# Editing a nanobody against a CdiI immunity protein

The site on this target, a CdiI immunity protein domain-containing protein from Pseudomonadota, posed a problem of mixed chemistry. Its largely helical surface set hydrophobic side chains beside asparagines and charged groups, so a binder had to cover greasy patches without leaving their polar neighbors unpaired.

Target sequence: MSRYDGRPFLRLLDCYVLDAIGHLDDLQRGALEAMEPNLASTFGVDGSWTEIVADQMEFPDSFPAQVRAIWQKNVSLAQDHGTAIDPYEFVLAFVNDNFPDAVV

Starting nanobody: QVQLVESGGGLVQAGGSLRLSCAASGRTSSIAVTAWFRQAPGKEREFVAAVYSYGVILYADSVKGRFTISRDNAKNTVFLQMNSLKPEDTAVYYCAAAGFTDDYDDSSNYRYWGQGTQVTVSS

The two are predicted to dock like this:
């Protein structure tokens, strides 16, 4: 079973975290932006897809910077020890740990 | 949602060896770092060793060269090989796990904890 089967909001949340750490590519961003009218209708919130996610999760304005700081600290630690972190693995662990209700 | 179970503690003579195991179950994809902490009677809990999902390993100065942390990804199990044991290594050893977080050596950053396993090193 796919992680996103029956969980369309989880896809948005994962992309939100991926964007916060600077690893959402232009094709993914374009697809999300194209979905914005449908998302606005579904959630009753005019705005970008990131504003919709932040509204639904009640994220403070500082949340993307907080996520990026955690990401950057771990990247620096990995680089100092000659290894690397897969951004998608970071997002999976971060979202599963911090938002377990979104993943159930 | 993550359970940790330690095993492998016991009584050993100074200079001896023990191998501790920490088996994780539940939503183990949430784990980015697994660590061992220890607490001796009358002392504060102290950091021993940590292993990150991306392969970084860190040790407290007091155990470097004597202890080795390792991970078996297939079994969701982390090990602590303790060699050249000293009486001052006597403590309850705890396995702890966290997602991506700040300081690896701060016990307050760890969400999941095992029950602890006693290690006693006799003279």
């Amino acid at each position: 079973m796919s992680r996103y089967d029956g969980r369309p909001f989880l896809r948005l949340l994962d992309c939100y975290v991926l964007d916060a750490i600077g690893h959402l590519d232009d094709l993914q961003r374009g697809a999300l932006e194209a979905m914005e009218p449908n998302l606005a209708s579904t959630f009753g919130v005019d705005g970008s897809w990131t504003e919709i996610v932040a509204d639904q999760m009640e994220f403070p304005d500082s949340f993307p910077a907080q996520v990026r700081a955690i990401w950057q600290k771990n990247v620096s630690l990995a680089q100092d020890h000659g290894t690397a972190i897969d951004p998608y693995e970071f997002v999976l662990a971060f979202v599963n740990d911090n938002f377990p209700d979104a993943v159930v | 949602q993550v359970q940790l179970v330690e095993s492998g503690g016991g009584l050993v003579q100074a200079g001896g060896s023990l191998r501790l195991s920490c088996a994780a179950s539940g939503r183990t994809s949430s784990i980015a770092v697994t660590a061992w902490f220890r607490q001796a009677p009358g002392k504060e809990r102290e950091f021993v060793a940590a292993v990150y999902s991306y392969g970084v390993i860190l040790y407290a100065d007091s155990v470097k060269g004597r202890f080795t942390i390792s991970r078996d990804n297939a079994k969701n199990t982390v090990f602590l090989q303790m060699n050249s044991l000293k009486p001052e290594d006597t403590a309850v050893y705890y396995c702890a796990a966290a997602g991506f977080t700040d300081d690896y050596d701060d016990s307050s950053n760890y969400r999941y904890w095992g029950q602890g396993t006693q290690v006693t090193v006799s003279s």

Numbering is sequential along each chain, not by an antibody scheme. All structures, and all gains, losses and neutral effects, were computed rather than measured.

At the start, the binder's CDR1 lay against target Leu92, Asn96 and Asp97, and CDR2 covered target Leu77, Ala78 and His81. CDR3 set Phe100 into a hydrophobic patch and reached target Asp97 with Arg111 and Tyr112. Each variant was built on and compared with the working design, the best one up to that point. Edited residues are always the binder's.

## Tyr54 to Asp, Phe100 to Met, Asp103 to Glu

As a result of Tyr54 to Asp, Phe100 to Met and Asp103 to Glu, much predicted affinity was lost. Tyr54 in CDR2 had hydrogen-bonded to target Asn74 and packed against Ala78 and Ile85. In CDR3, Phe100 had covered target Asn74, Ile85, Phe90 and Ala93, while Asp103 only grazed target Lys73. No reliable pose emerged. Removing both rings was a plausible cause, though the edits could not be separated.

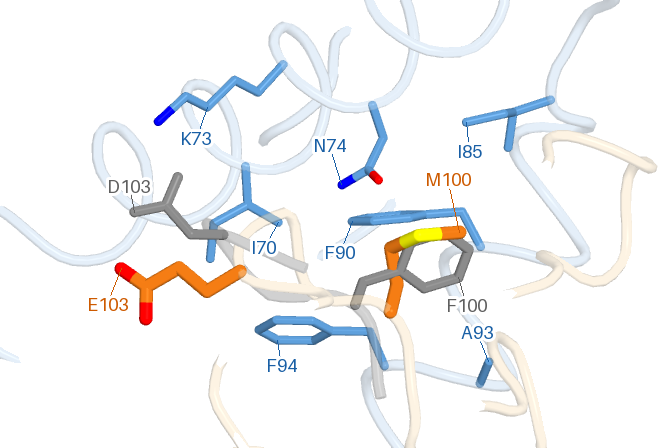
Phe100 to Met and Asp103 to Glu near target Lys73, Ile85 and Phe90, with old side chains gray, new ones orange and target residues blue. Throughout, dashed lines are the polar contacts of just the one model drawn; the text goes by what most predictions agree on, which may be fewer bonds.

## Gly99 to Asp

The next edit, Gly99 to Asp, sharply worsened predicted binding. This CDR3 glycine had lain just within reach of target Asp97, and the variant could not be placed with confidence. The new carboxylate may have repelled that aspartate, or the loop may have needed glycine's flexibility.

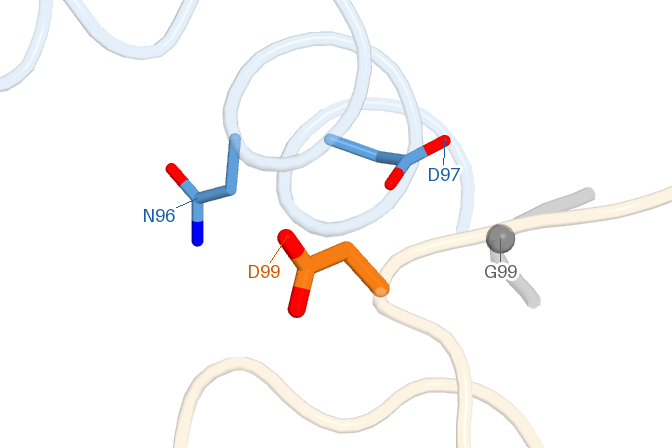
Gly99 to Asp beside target Asn96 and Asp97.

## Asp102 to Asn

Here Asp102 to Asn kept predicted binding about steady. The CDR3 aspartate had only brushed target Lys73, whereas the neutral amide packed against it. The negative charge apparently contributed little despite the nearby lysine. The edit was not kept.

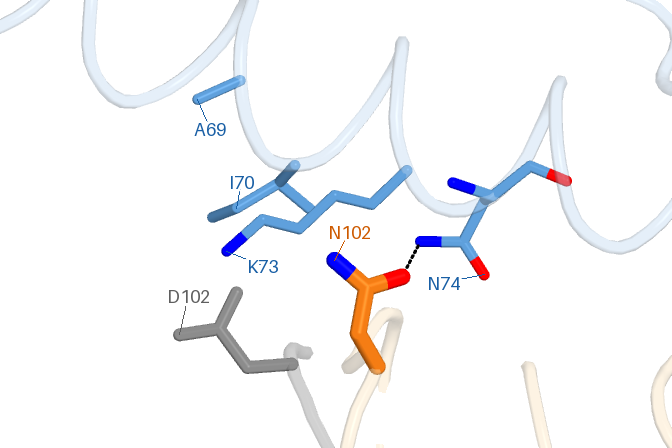
Asp102 to Asn with target Ile70, Lys73 and Asn74.

## Asp103 to Gln, Arg111 to Tyr

Per the model, Asp103 to Gln with Arg111 to Tyr greatly impaired recognition of the target. Asp103 had been marginal to the interface, but Arg111 in CDR3 had formed a salt bridge with target Asp97, which tyrosine cannot do. With no dependable pose to inspect, the missing charge pair was the likelier but unproven explanation.

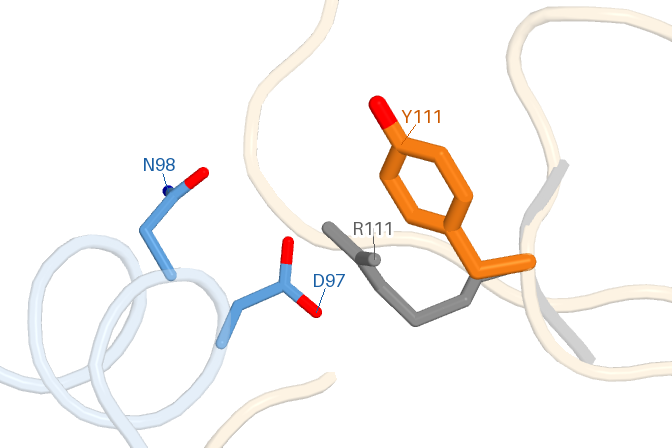
Arg111 to Tyr near target Asp97 and Asn98.

## Val56 to Tyr

The binder bearing Val56 to Tyr was predicted to engage the target far less tightly than the working design. The CDR2 valine had fitted against target Leu77 and His81; tyrosine kept only Leu77. New backbone hydrogen bonds formed elsewhere, but binder Ser30 left target Asn96 and Asp97, and binder Tyr112 lost its bond to Asp97. The bulky ring may have levered the nanobody out of register.

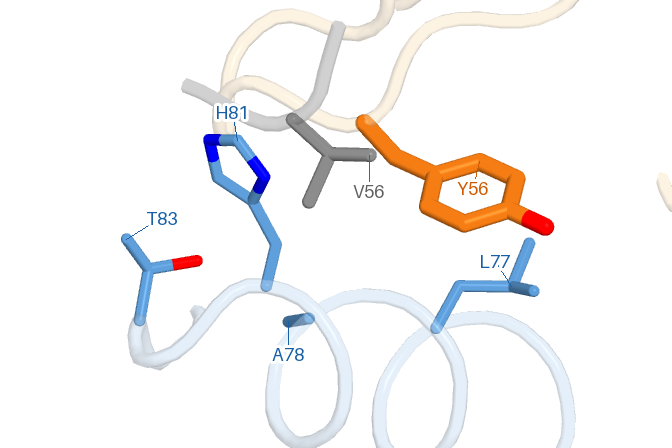
Val56 to Tyr beside target Leu77 and His81.

## Tyr54 to Asn

Edited by Tyr54 to Asn, the binder was expected to bind less strongly. Tyrosine had packed on target Asn74, Ala78 and Ile85, with hydrogen bonds to Asn74 and, through backbone, to Thr83. Asparagine made only glancing contacts, and the bonding around target Asp97 rearranged. A short polar group seemed unable to replace the ring's reach and surface.

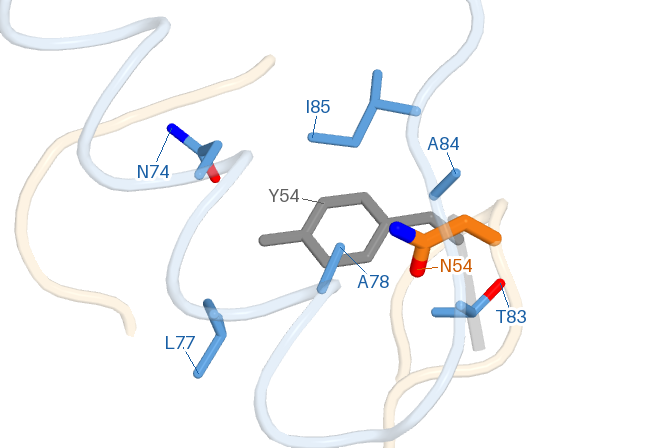
Tyr54 to Asn among target Asn74, Ala78, Thr83 and Ile85.

## Tyr52 to Phe

As a result of Tyr52 to Phe, predicted affinity was gained. Both rings packed on target Leu77 from CDR2, so the hydroxyl, with no hydrogen bond to the target, may have been a burden beside a hydrocarbon side chain. Binder Gly99 also gained a backbone hydrogen bond to target Asp97, and binder Arg111 a hydrogen bond to target Asn98. This variant became the working design.

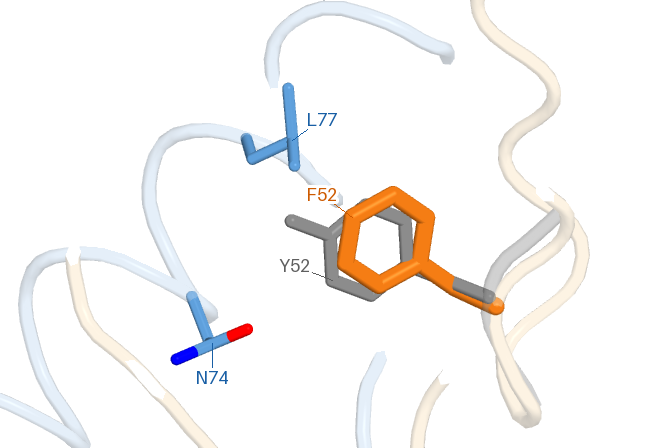
Tyr52 to Phe with target Asn74 and Leu77.

## Ser30 to Gly, Leu58 to Phe, Arg111 to Asn

With Ser30 to Gly, Leu58 to Phe and Arg111 to Asn, computed binding worsened greatly. Glycine in CDR1 scarcely reached target Asn96 and Asp97, where serine had packed. Phe58 in CDR2 met target Leu77 as leucine had. Asn111 hydrogen-bonded to target Asp97 but gave up the salt bridge and the bond to Asn98, and binder Tyr112 lost its bond to Asp97. Together, the edits appeared to loosen the hold on this acidic spot.

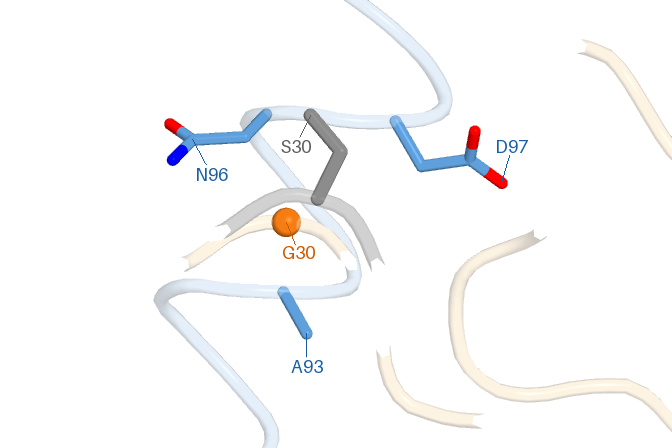
Ser30 to Gly near target Ala93, Asn96 and Asp97.

## Arg27 to Phe, Ser29 to Phe, Tyr54 to Ile

Here Arg27 to Phe, Ser29 to Phe and Tyr54 to Ile lowered predicted binding by a wide margin. In CDR1, Phe27 lost arginine's contacts with target Asn96 and Val103, while Phe29 kept target Leu92 but lacked serine's hydrogen bond to Asn96. Ile54 retained target Ala78, Thr83 and Ile85 but let go of Asn74. The pose shifted, suggesting that added hydrophobic surface did not make up for the lost polar pairings.

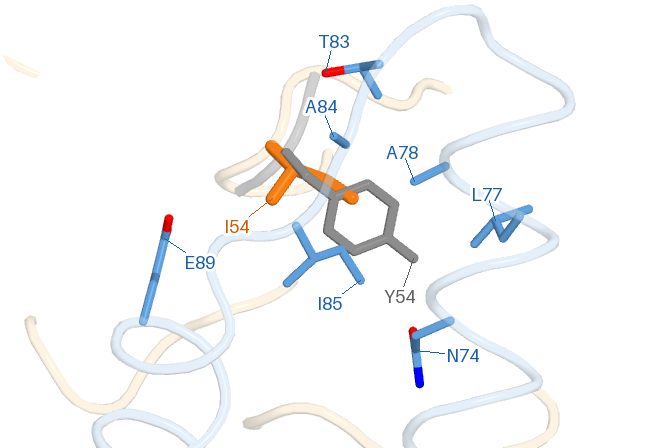
Tyr54 to Ile among target Asn74, Ala78, Thr83 and Ile85.

## Ser29 to Gly, Ser53 to Gln, Phe100 to Leu

Per the model, Ser29 to Gly, Ser53 to Gln and Phe100 to Leu severely impaired recognition. Ser53 in CDR2 had made no lasting contact, but the other edits removed the hydroxyl beside target Asn96 and the ring over target Ile85 and Phe90. No trustworthy pose resulted. Leucine, like methionine, may have filled that patch poorly, although neither was tried alone.

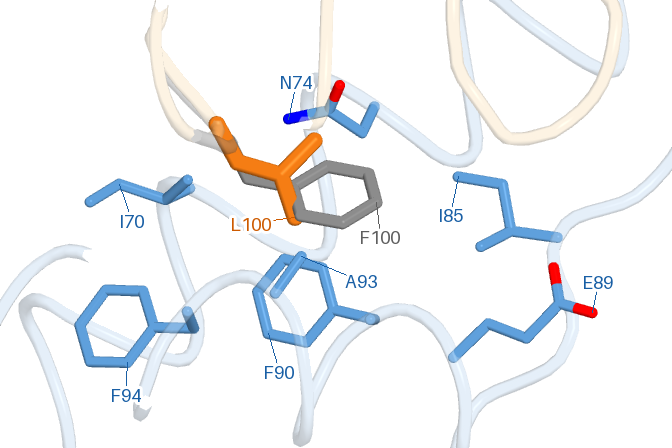
Phe100 to Leu near target Ile85, Phe90 and Ala93.

## Arg27 to Ile, Asp102 to Val

The binder bearing Arg27 to Ile and Asp102 to Val was predicted to engage the target more tightly than the working design. Ile27 kept target Asn96 while releasing Val103. Asp102 had by now packed on target Lys73 and bonded to it through backbone; valine lost that bond but packed on both Lys73 and Ile70, a natural partner for a branched hydrocarbon. Binder Gln1 reached target Pro100, and binder Gly99 lost its backbone bond. Both edits were carried forward, their separate contributions unknown.

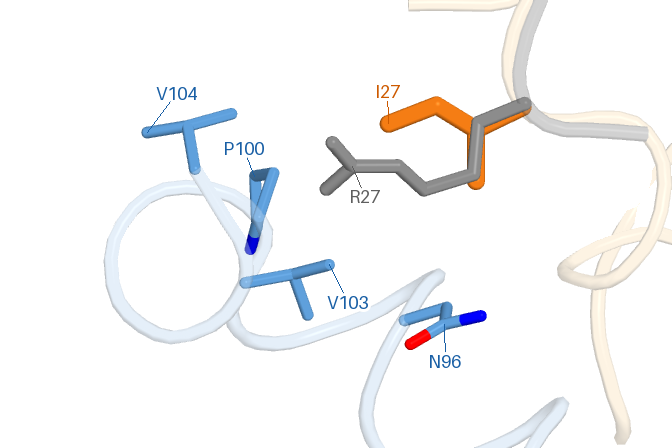
Arg27 to Ile near target Asn96, Pro100 and Val103.

## Ile27 to Arg, Ala32 to Ser, Ala98 to Lys

Once edited by Ile27 to Arg, Ala32 to Ser and Ala98 to Lys, the binder was expected to bind much less strongly. The restored arginine left target Asn96 and merely skimmed Pro100 and Val103. Neither position 32 in CDR1 nor 98 in CDR3 touched the target steadily, before or after. Yet binder Phe100 lost target Ile85, and binder Thr101 lost its backbone bond to target Asn74, hinting at a disturbed CDR3.

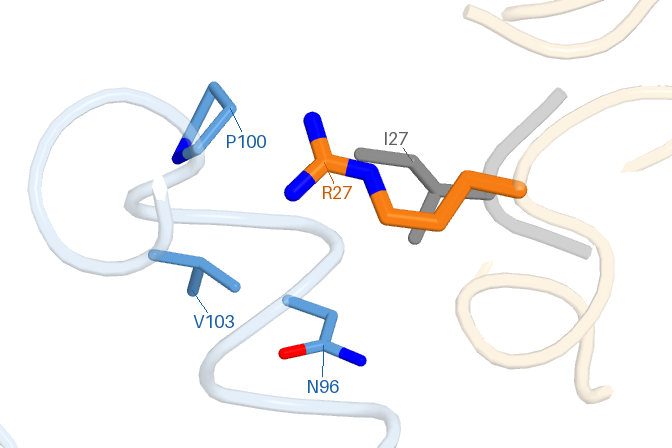
Ile27 to Arg near target Asn96, Pro100 and Val103.

## Ala98 to Lys

As a result of Ala98 to Lys alone, predicted affinity was lost. Like alanine, lysine found no steady partner. Binder Phe100 and Thr101 suffered the same losses as before, and binder Val102 left target Ile70. In this setting the long, unpaired side chain seemed to unsettle the loop, accounting for part of the preceding variant's larger drop.

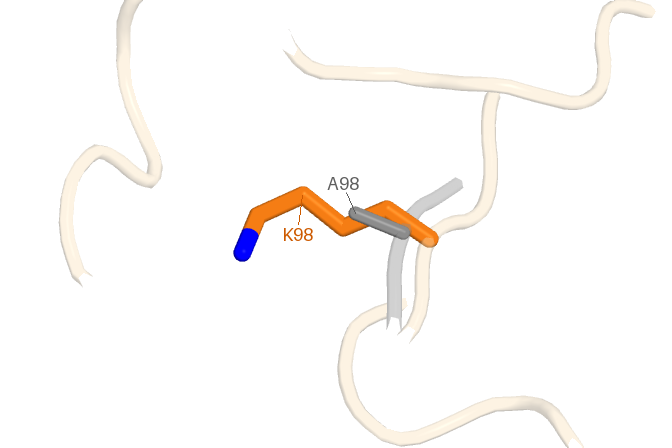
Ala98 to Lys, with no target residue close enough to be drawn.

## Leu58 to Val, Ala98 to Lys, Thr101 to Leu

With Leu58 to Val, Ala98 to Lys and Thr101 to Leu, computed binding improved. Val58 gave up the contact that leucine had by then made with target His81, and Leu101 preserved threonine's backbone bond to target Asn74. This time Lys98 packed against target Asp97 and formed a salt bridge with it. Binder Gly99 regained its backbone bond to that aspartate, and binder Tyr112 packed against it. Since lysine alone had been unfavorable, one or both companion edits probably helped position it. All three entered the working design.

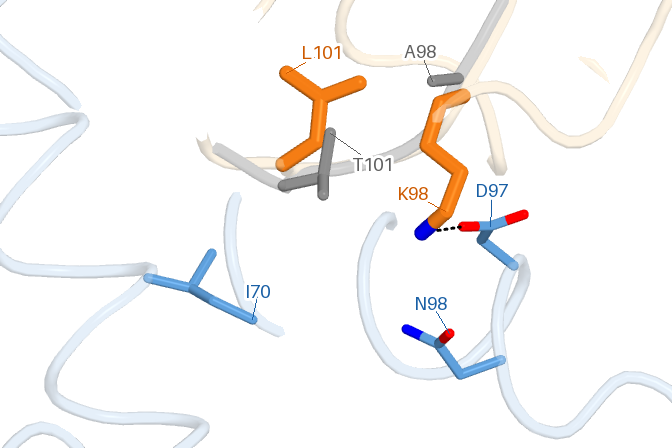
Thr101 to Leu and Ala98 to Lys with target Ile70, Asp97 and Asn98.

## Lys98 to Ala, Leu101 to Gly

Here Lys98 to Ala with Leu101 to Gly lowered predicted binding. Alanine forfeited the salt bridge to target Asp97, and Gly101 lost the backbone bond to target Asn74. Binder Gly99, Phe100 and Val102 lost hold of target Asp97, Ile85 and Ile70, respectively. A new salt bridge from binder Asp103 to target Lys73 did not compensate, perhaps because the loop had become too flexible.

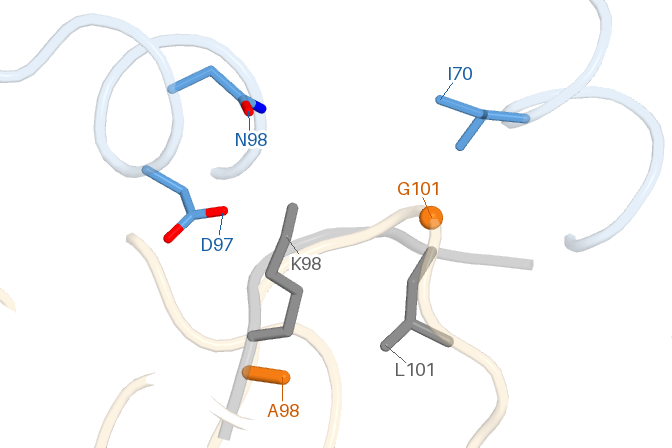
Leu101 to Gly and Lys98 to Ala with target Ile70, Asp97 and Asn98.

## Ser30 to Leu

Per the model, Ser30 to Leu strongly impaired recognition of the target. Serine had sat against target Asn96 and Asp97, and the leucine variant had no credible pose. A large nonpolar group probably suited this close, polar spot poorly.

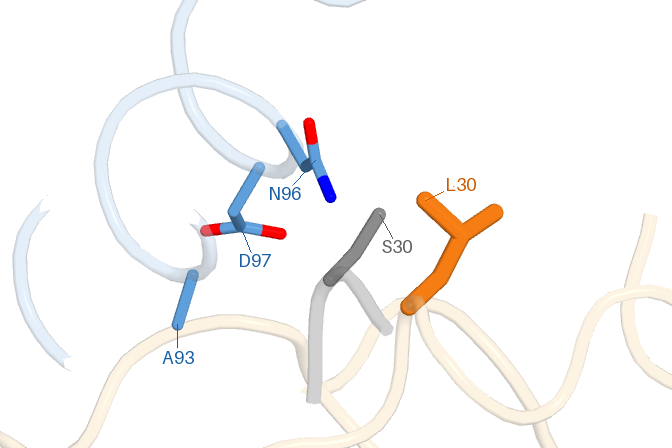
Ser30 to Leu near target Ala93, Asn96 and Asp97.

## The resulting design

The overall best design carried Arg27 to Ile, Tyr52 to Phe, Leu58 to Val, Ala98 to Lys, Thr101 to Leu and Asp102 to Val. It was predicted to bind far better than the starting nanobody, with a confidently modelled interface.

Final sequence: QVQLVESGGGLVQAGGSLRLSCAASGITSSIAVTAWFRQAPGKEREFVAAVFSYGVIVYADSVKGRFTISRDNAKNTVFLQMNSLKPEDTAVYYCAAKGFLVDYDDSSNYRYWGQGTQVTVSS

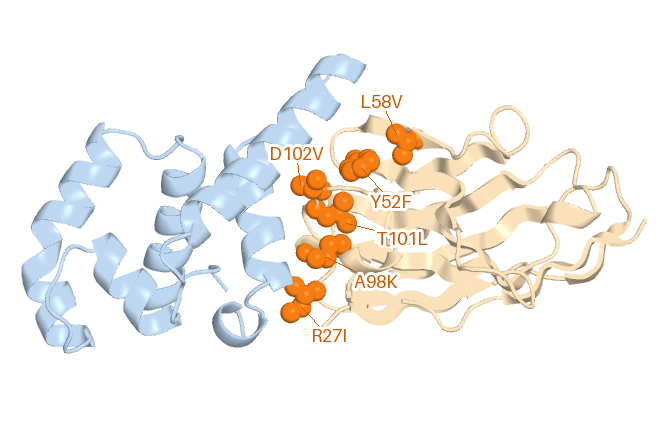
The whole final complex, with the target pale blue, the binder pale orange and side chains that differ from the start as orange spheres.

## What the target wants from a binder

The predictions favored aromatic rings over the hydrophobic surface: binder Phe100 on target Ile85, Phe90 and Ala93, binder Phe52 on target Leu77, and binder Tyr54 packing on target Ala78 and Ile85 while hydrogen-bonding to Asn74. Compact valines suited binder position 56, against target Leu77 and His81, and position 102, against target Ile70 and Lys73.

Around target Asn96 and Asp97, they favored small polar residues at binder Ser29 and Ser30, positive charges at Lys98 and Arg111, and hydrogen bonds from Tyr112 and the Gly99 backbone. Lys98 paid off only alongside Val58 and Leu101, whose backbone bonded to target Asn74.

Single edits argued against a bulky side chain at binder position 30 or 56, an acid at 99 and a short amide at 54. Combined edits argued, less directly, against replacing Ser29, Phe100 or Arg111.